# Designing a nanobody against Enhancer of rudimentary homolog

The target is Enhancer of rudimentary homolog from Cyanidiaceae.

Target sequence: MTHTVLLLQTGASKNTRTYFDYESTPEMVEGVCRLYEQGVRLAQPGQTHIEYDVADLYRFVDQLPDCGVLTYDTEARMYRPHNKQWLKEQCYRHLKAKAK

Starting nanobody, numbered sequentially along the chain: QVQLQESGGGLVQAGGSLRLSCVASGRPVNKLAIVWFRQAPGKERKFVAAIALIFTSYAESVKGRFTISRDNAKNTVHLQMNSLKPEDTAVYYCHSEDLISGPEYWGKGTQVTVSS

Here is the predicted structure of the unmutated complex.
Amino acid sequence: MTHTVLLLQTGASKNTRTYFDYESTPEMVEGVCRLYEQGVRLAQPGQTHIEYDVADLYRFVDQLPDCGVLTYDTEARMYRPHNKQWLKEQCYRHLKAKAK
Amino acid sequence: QVQLQESGGGLVQAGGSLRLSCVASGRPVNKLAIVWFRQAPGKERKFVAAIALIFTSYAESVKGRFTISRDNAKNTVHLQMNSLKPEDTAVYYCHSEDLISGPEYWGKGTQVTVSS
């Protein structure tokens, strides 16, 4: 169990910063997928299902003005920071696992 | 619990502008999807505009005239309405849904009346 914090900046201003926290890194990735799905649903009213792949998630993450992830290391008793590239890798691994 | 308060409605001449505000309390607005709906007398509630994270969406009838925006410091979503037409006359409602999970909330609405 790795407490995981997703840090997002959604606009040019720093006052657009927010966070979401999760009980595990896989749950954080599911959260990213749900945030993306919610956004697509809002942009395409009337659509009943959403199909996407890892390239779509990469685009979503890249569109964010800033983002980062913190994962809790229980041995070190501190949070480890991760960047966009690490987040994209987690998204890839998650979607690859679901495709099986 | 989220509470939504709309303001900024009123009477305006065709071609004029109004700016609606939806102030949220109980939850940061950047963790919500905020949607404006409108309801004309005797009609169903219709979608107007939405904002969630980096996404915005507009009904075709208001594209280019209305702009939705979010002010996180004031926990407020605005709907800037330009080039108003008599057809825009309605009660405008602010609606929220949590981006992760949670209940929906509705404001009480604000009347917009556009005269010829």
């Amino acid at each position: 169990m790795t407490h995981t914090v997703l840090l997002l900046q959604t606009g040019a201003s720093k006052n657009t910063r927010t966070y979401f926290d999760y009980e595990s890194t896989p749950e954080m990735v599911e959260g990213v997928c749900r945030l993306y799905e919610q956004g697509v649903r809002l942009a395409q009213p009337g659509q009943t299902h959403i199909e996407y792949d890892v390239a779509d998630l990469y685009r979503f993450v890249d569109q964010l003005p800033d983002c980062g992830v913190l994962t809790y290391d229980t041995e070190a008793r501190m949070y480890r920071p991760h960047n966009k590239q690490w987040l994209k890798e987690q998204c890839y691994r998650h979607l690859k696992a679901k495709a099986k | 619990q989220v509470q939504l308060q709309e303001s900024g409605g009123g009477l305006v001449q065709a071609g004029g502008s109004l700016r609606l505000s939806c102030v949220a309390s109980g939850r940061p607005v950047n963790k919500l999807a905020i949607v404006w709906f409108r309801q004309a007398p005797g009609k169903e509630r219709k979608f107007v505009a939405a904002i969630a994270l980096i996404f915005t969406s507009y009904a075709e009838s208001v594209k280019g005239r209305f702009t939705i925006s979010r002010d996180n410091a004031k926990n407020t979503v605005h709907l800037q309405m330009n080039s108003l037409k008599p057809e825009d006359t309605a009660v405008y409602y602010c609606h929220s849904e949590d981006l992760i999970s949670g209940p929906e909330y509705w404001g009480k609405g604000t009347q917009v009346t556009v005269s010829s």

All structures here are computed, and every effect on binding is a prediction rather than a measurement.

## 1. Position 99

The first variant changes L to V at position 99 in CDR3, where the leucine grazes target L35 and Q38. The mutation is predicted to be neutral, so the starting design remains the incumbent. Valine rests against both helix residues, suggesting that either aliphatic side chain fits.

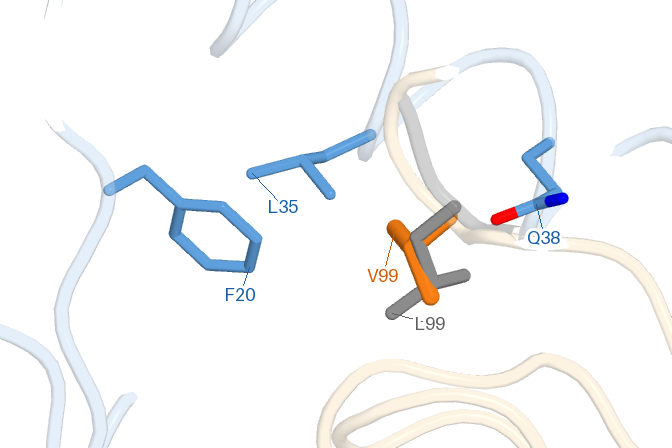
L to V at position 99 near target F20, L35 and Q38, with the old side chain gray, the new one orange and target residues blue. Only one of the repeated predictions is pictured each time, with dashes for its possible hydrogen bonds; a bond that most other predictions lack is treated as absent in the text.

## 2. Position 52

Next is A to M at position 52 in CDR2, where alanine only brushes target L42. This is computed to be favorable and becomes the incumbent. Methionine lies along target L35, Q38, G39 and L42, its flexible, nonpolar chain probably filling space that alanine leaves empty.

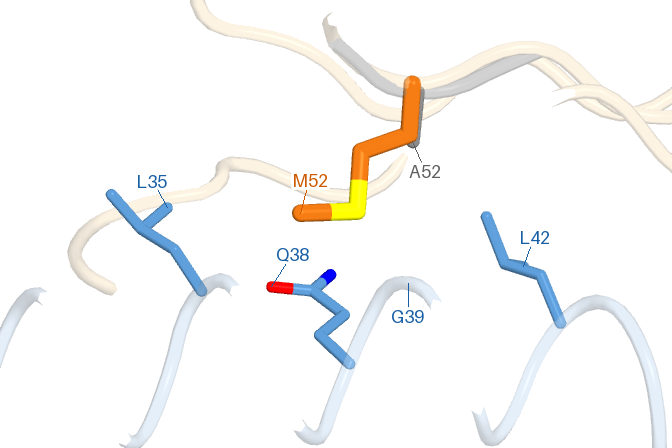
A to M at position 52, with target L35, Q38, G39 and L42.

## 3. Position 33

In CDR1, the mutation is A to Q at position 33, whose alanine lightly touches target Q38 and L42. The variant ranks lower and is dropped. Glutamine hydrogen-bonds to Q38 and contacts L42, so the contacts do not explain the loss.

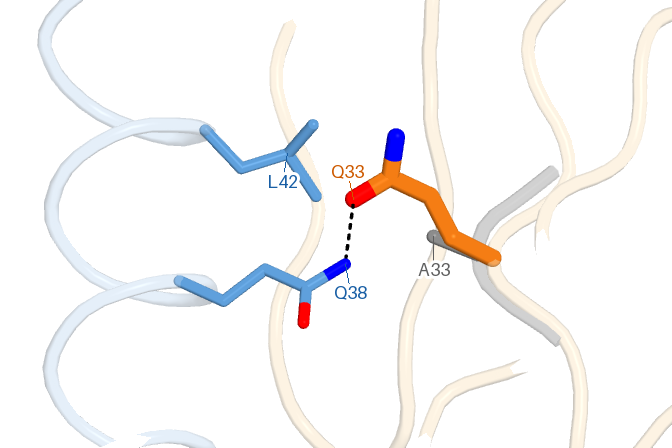
A to Q at position 33, with target Q38 and L42.

## 4. Positions 30, 53, 54 and 97

This variant combines N to Q at position 30, L to N at 53, I to L at 54 and E to Q at 97. Binder N30 hydrogen-bonds to target T18 and the R17 backbone, while E97 grazes Q38. In CDR2, L53 sits against target L8, T10, F20 and L35, and I54 against T10, F60 and Q63.

The result is a far poorer predicted binder, with no reliable binding mode. A polar amide in L53's largely hydrophobic site is a plausible cause, though no mutation is isolated.

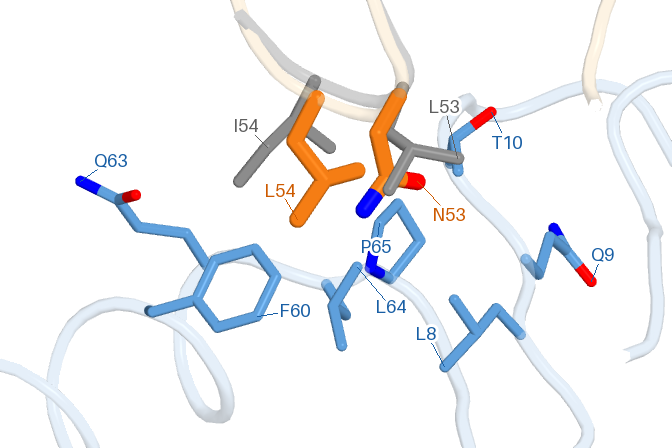
I to L at position 54 and L to N at 53, overlaid on the earlier pose near target L8, T10, F60 and Q63.

## 5. Position 53

Here the only mutation is L to F at position 53, replacing the leucine that meets target L8, T10, F20 and L35. It is predicted to be strongly deleterious. The nanobody cannot be placed with confidence, perhaps because a rigid ring is too bulky here.

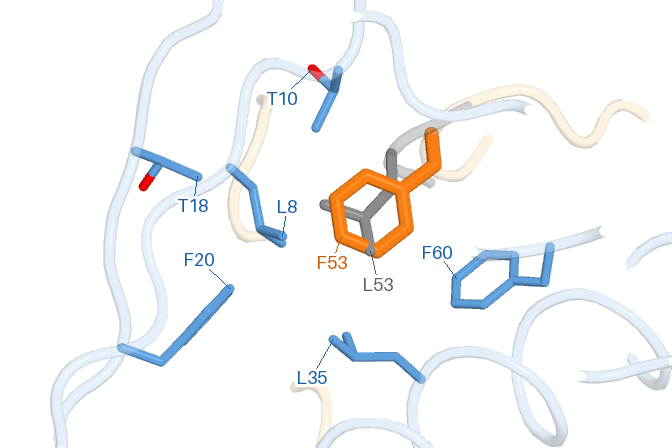
L to F at position 53, with target L8, T10, F20 and L35.

## 6. Position 53

The same leucine, with the same neighbors, gets a smaller replacement: L to V at position 53. This ranks far lower, again without a dependable pose. Valine is shorter and branches nearer the backbone, so the site seems to need leucine's shape as well as its hydrophobicity.

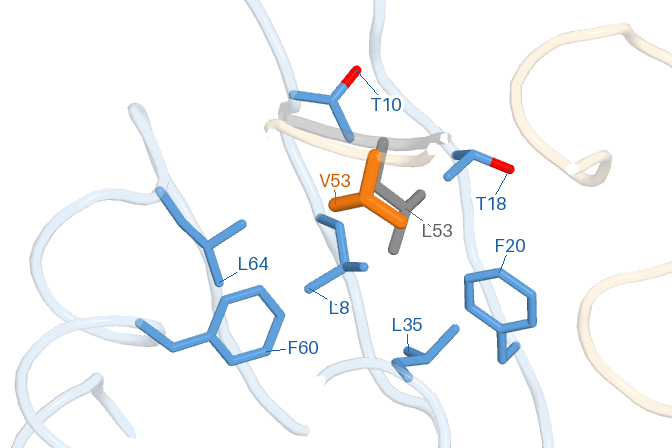
L to V at position 53, with target L8, T10, F20 and L35.

## 7. Position 100

In CDR3, the variant makes I to K at position 100, where isoleucine leans on target F20. The mutation is expected to enhance affinity greatly and is carried forward.

Lysine hydrogen-bonds to the backbone of target D21 and lies against Y22, while binder E97 gains a hydrogen bond to Q38. A long chain with an amine tip likely suits this strand because it offers both nonpolar contact and a donor for a backbone carbonyl.

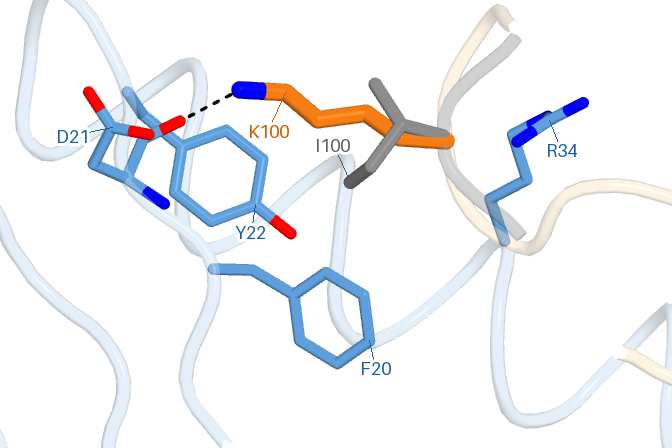
I to K at position 100, with target F20, D21 and Y22.

## 8. Positions 28, 30, 33 and 103

The mutations are P to S at position 28, N to S at 30, A to Q at 33 and P to A at 103. Neither proline has a lasting target contact. Binder N30 hydrogen-bonds to target T18 and the R17 backbone, and A33 skims Q38 and L42.

The combination is a better predicted binder and takes over as incumbent. S30 keeps the bond to T18, Q33 bonds to Q38, and positions 28 and 103 still make no steady contact. Q33 ranks lower alone in variant 3, so either context matters or the other mutations outweigh its cost.

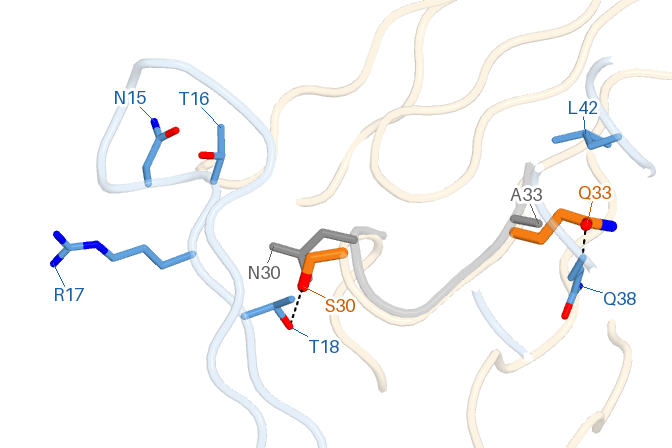
N to S at position 30 and A to Q at 33, with target R17, T18, Q38 and L42.

## 9. Positions 30, 53, 54 and 99

This variant makes S to R at position 30, L to F at 53, I to L at 54 and L to F at 99. Binder S30 bonds to target T18, L53 touches T10 and L35, I54 meets T10, F60 and Q63, and L99 covers F20 and L35.

The set is computed to be highly unfavorable, and no convincing pose emerges. Given variant 5, F53 could be enough to explain this.

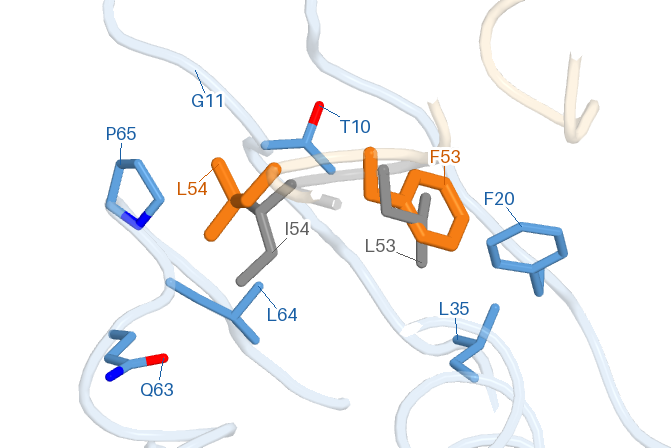
I to L at position 54 and L to F at 53, with target T10, F20, L35 and Q63.

## 10. Position 33

Q to F at position 33 replaces the glutamine that hydrogen-bonds to target Q38. Predicted affinity falls sharply. The ring contacts target L42, and binder K100 gains a salt bridge with D21, but the Q38 bond is gone. Since alanine serves in earlier incumbents without that bond, bulk may be the larger problem.

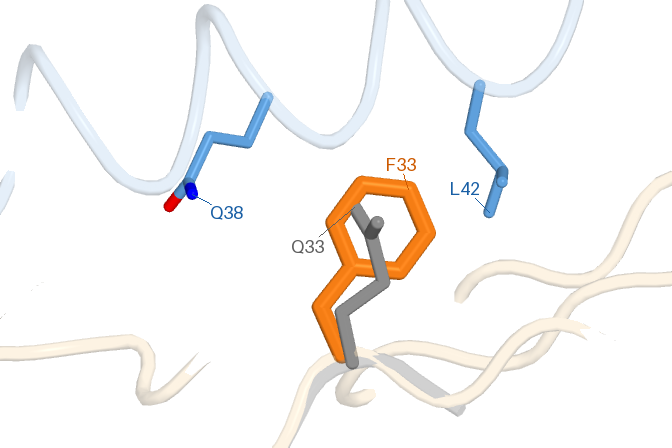
Q to F at position 33, with target Q38 and L42.

## 11. Position 53

Now comes L to D at position 53, where leucine rests on target T10 and L35. The variant ranks far lower and has no trustworthy pose. Burying a carboxylate among mostly nonpolar side chains is probably costly.

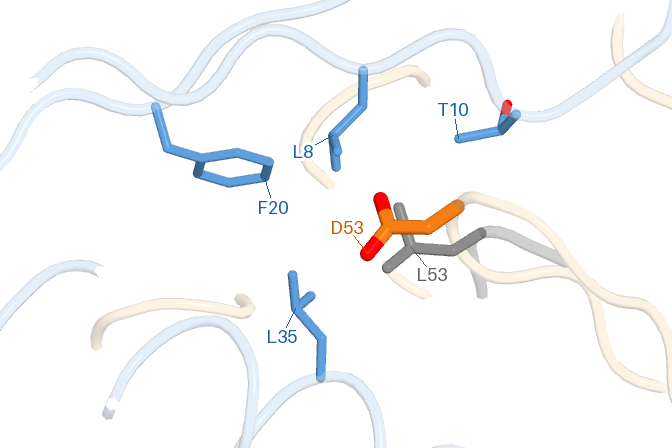
L to D at position 53, with target L8, T10, F20 and L35.

## 12. Position 30

S to N at position 30 restores the starting residue in place of the serine bonded to target T18. This is predicted to be neutral, and serine stays. Asparagine bonds to the backbone of target N15 and R17, while binder N72 loses its bond to N15. Either small polar residue seems to serve, so serine is unlikely to explain the gain in variant 8.

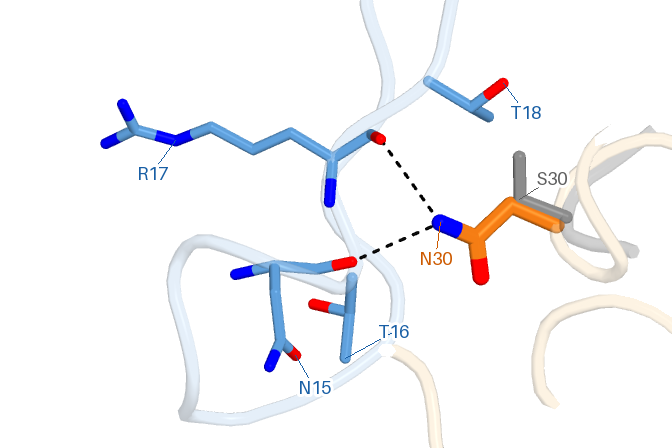
S to N at position 30, with target N15, T16, R17 and T18.

## 13. Positions 30, 33, 54 and 57

Here S to F at position 30 joins Q to M at 33, I to R at 54 and S to Y at 57. Binder S30, Q33 and S57 hydrogen-bond to target T18, Q38 and the L42 backbone, respectively, and I54 contacts T10, F60 and Q63.

Together they are expected to reduce affinity severely. The pose shifts and those hydrogen bonds disappear. R54 lies by target T10, G11 and T16, while binder L53 leaves L35 and F55 leaves G39 and F60. A new salt bridge from binder E97 to target R41 apparently cannot compensate.

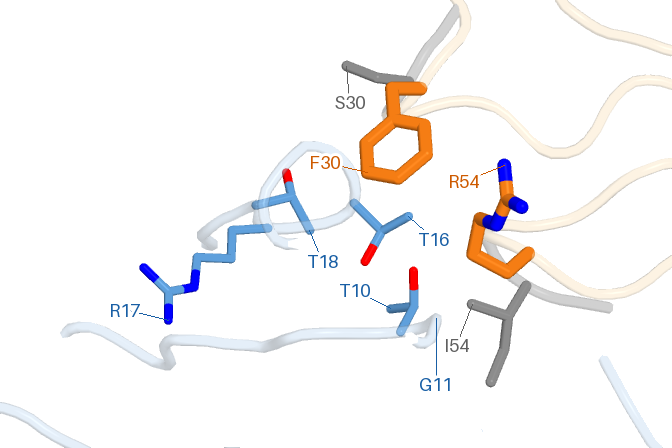
I to R at position 54 and S to F at 30, with the old binder overlaid on the new pose near target T10, G11, T16 and T18.

## 14. Position 52

M to W at position 52 replaces the methionine spanning target L35, Q38, G39 and L42. The variant is a poorer predicted binder. Tryptophan bonds to the L35 backbone but gives up G39 and L42. Binder L99 also loses F20 and L35, and K100 its bond to D21, suggesting that the large ring crowds CDR3.

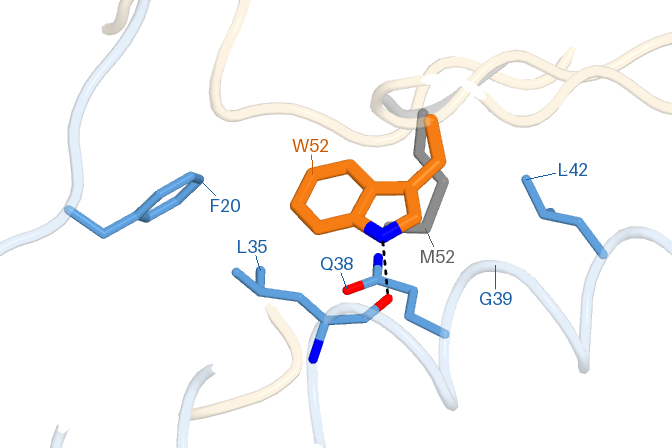
M to W at position 52, with target L35, Q38, G39 and L42.

## 15. Position 99

The mutation is L to P at position 99, whose leucine sits on target F20 and L35. It is predicted to be strongly deleterious. Proline makes no persistent target contact, and binder M52 loses G39 and L42. With valine tolerated earlier, proline's backbone constraint is a likely cause.

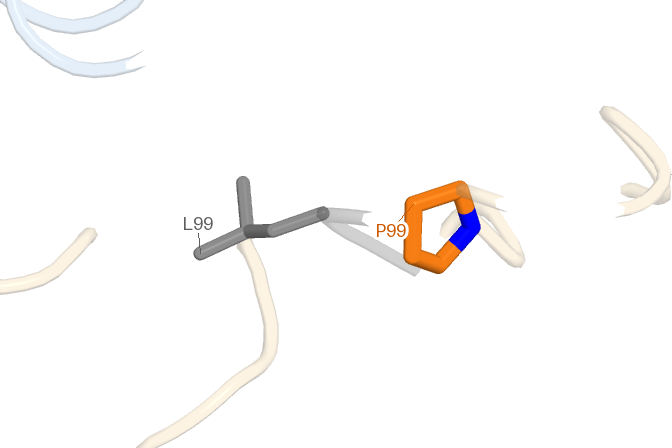
L to P at position 99, with the old binder overlaid on the new pose.

## 16. Position 53

L to F at position 53 returns on the current incumbent, where leucine touches target T10 and L35. It ranks far lower. This time the ring is modeled against target L8, T10, F20 and L35, but binder M52 loses L42, I54 loses T10, and S30 trades its T18 bond for others. The ring seems to fit only at its neighbors' expense.

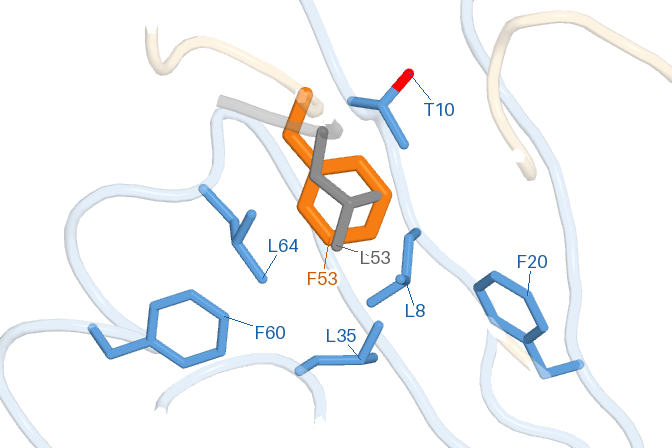
L to F at position 53, with target L8, T10, F20 and L35.

## 17. Positions 50, 51, 53 and 57

This CDR2 variant makes A to Q at position 50, I to V at 51, L to Y at 53 and S to A at 57. Binder A50 and S57 contact target L42, with S57 also bonding to its backbone. I51 just grazes L42, and L53 meets T10 and L35.

The combination is computed to be highly unfavorable, with no credible pose. Another ring at 53 is a likely contributor, though it is not tested alone.

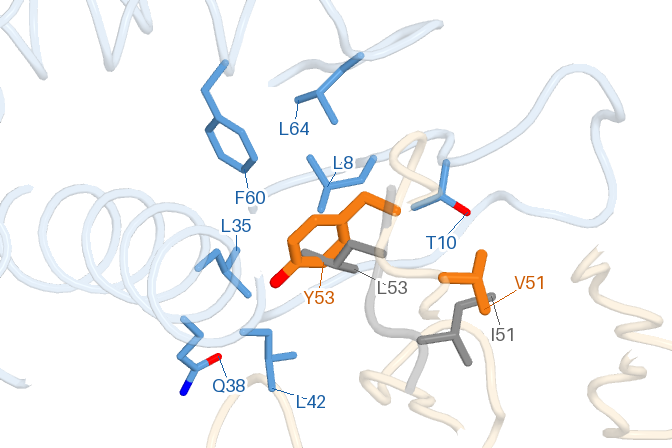
L to Y at position 53 and I to V at 51, with target T10, L35, Q38 and L42.

## What the target wants

The best design is variant 8, a far better predicted binder than the start. It carries S28, S30, Q33, M52, K100 and A103.

Final sequence: QVQLQESGGGLVQAGGSLRLSCVASGRSVSKLQIVWFRQAPGKERKFVAAIMLIFTSYAESVKGRFTISRDNAKNTVHLQMNSLKPEDTAVYYCHSEDLKSGAEYWGKGTQVTVSS

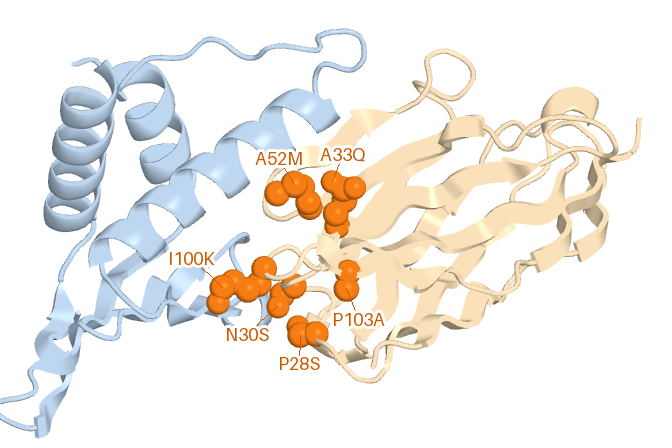
The final complex, with the target pale blue, the binder pale orange and side chains that differ from the start as orange spheres.

The predictions favor a hydrophobic CDR2 at the center. Binder M52 follows the target helix from L35 to L42, L53 fits against T10 and L35, and I54 and F55 cover F60. Leucine at 53 looks especially important, since every variant replacing it ranks far lower. Nearby, position 99 suits an aliphatic residue against target L35.

Around this core, the models favor polar partners: lysine at 100 for the target's D21 backbone and Y22, and serine or asparagine at 30 beside T18. Binder K31, Q33, S57, R70 and N72 also make hydrogen bonds, though none is shown to be beneficial alone.

The predictions argue against aromatic rings at 33, 52 and 53, a shorter or charged side chain at 53, and proline at 99. New contacts appear to help little when they displace those a neighbor already makes.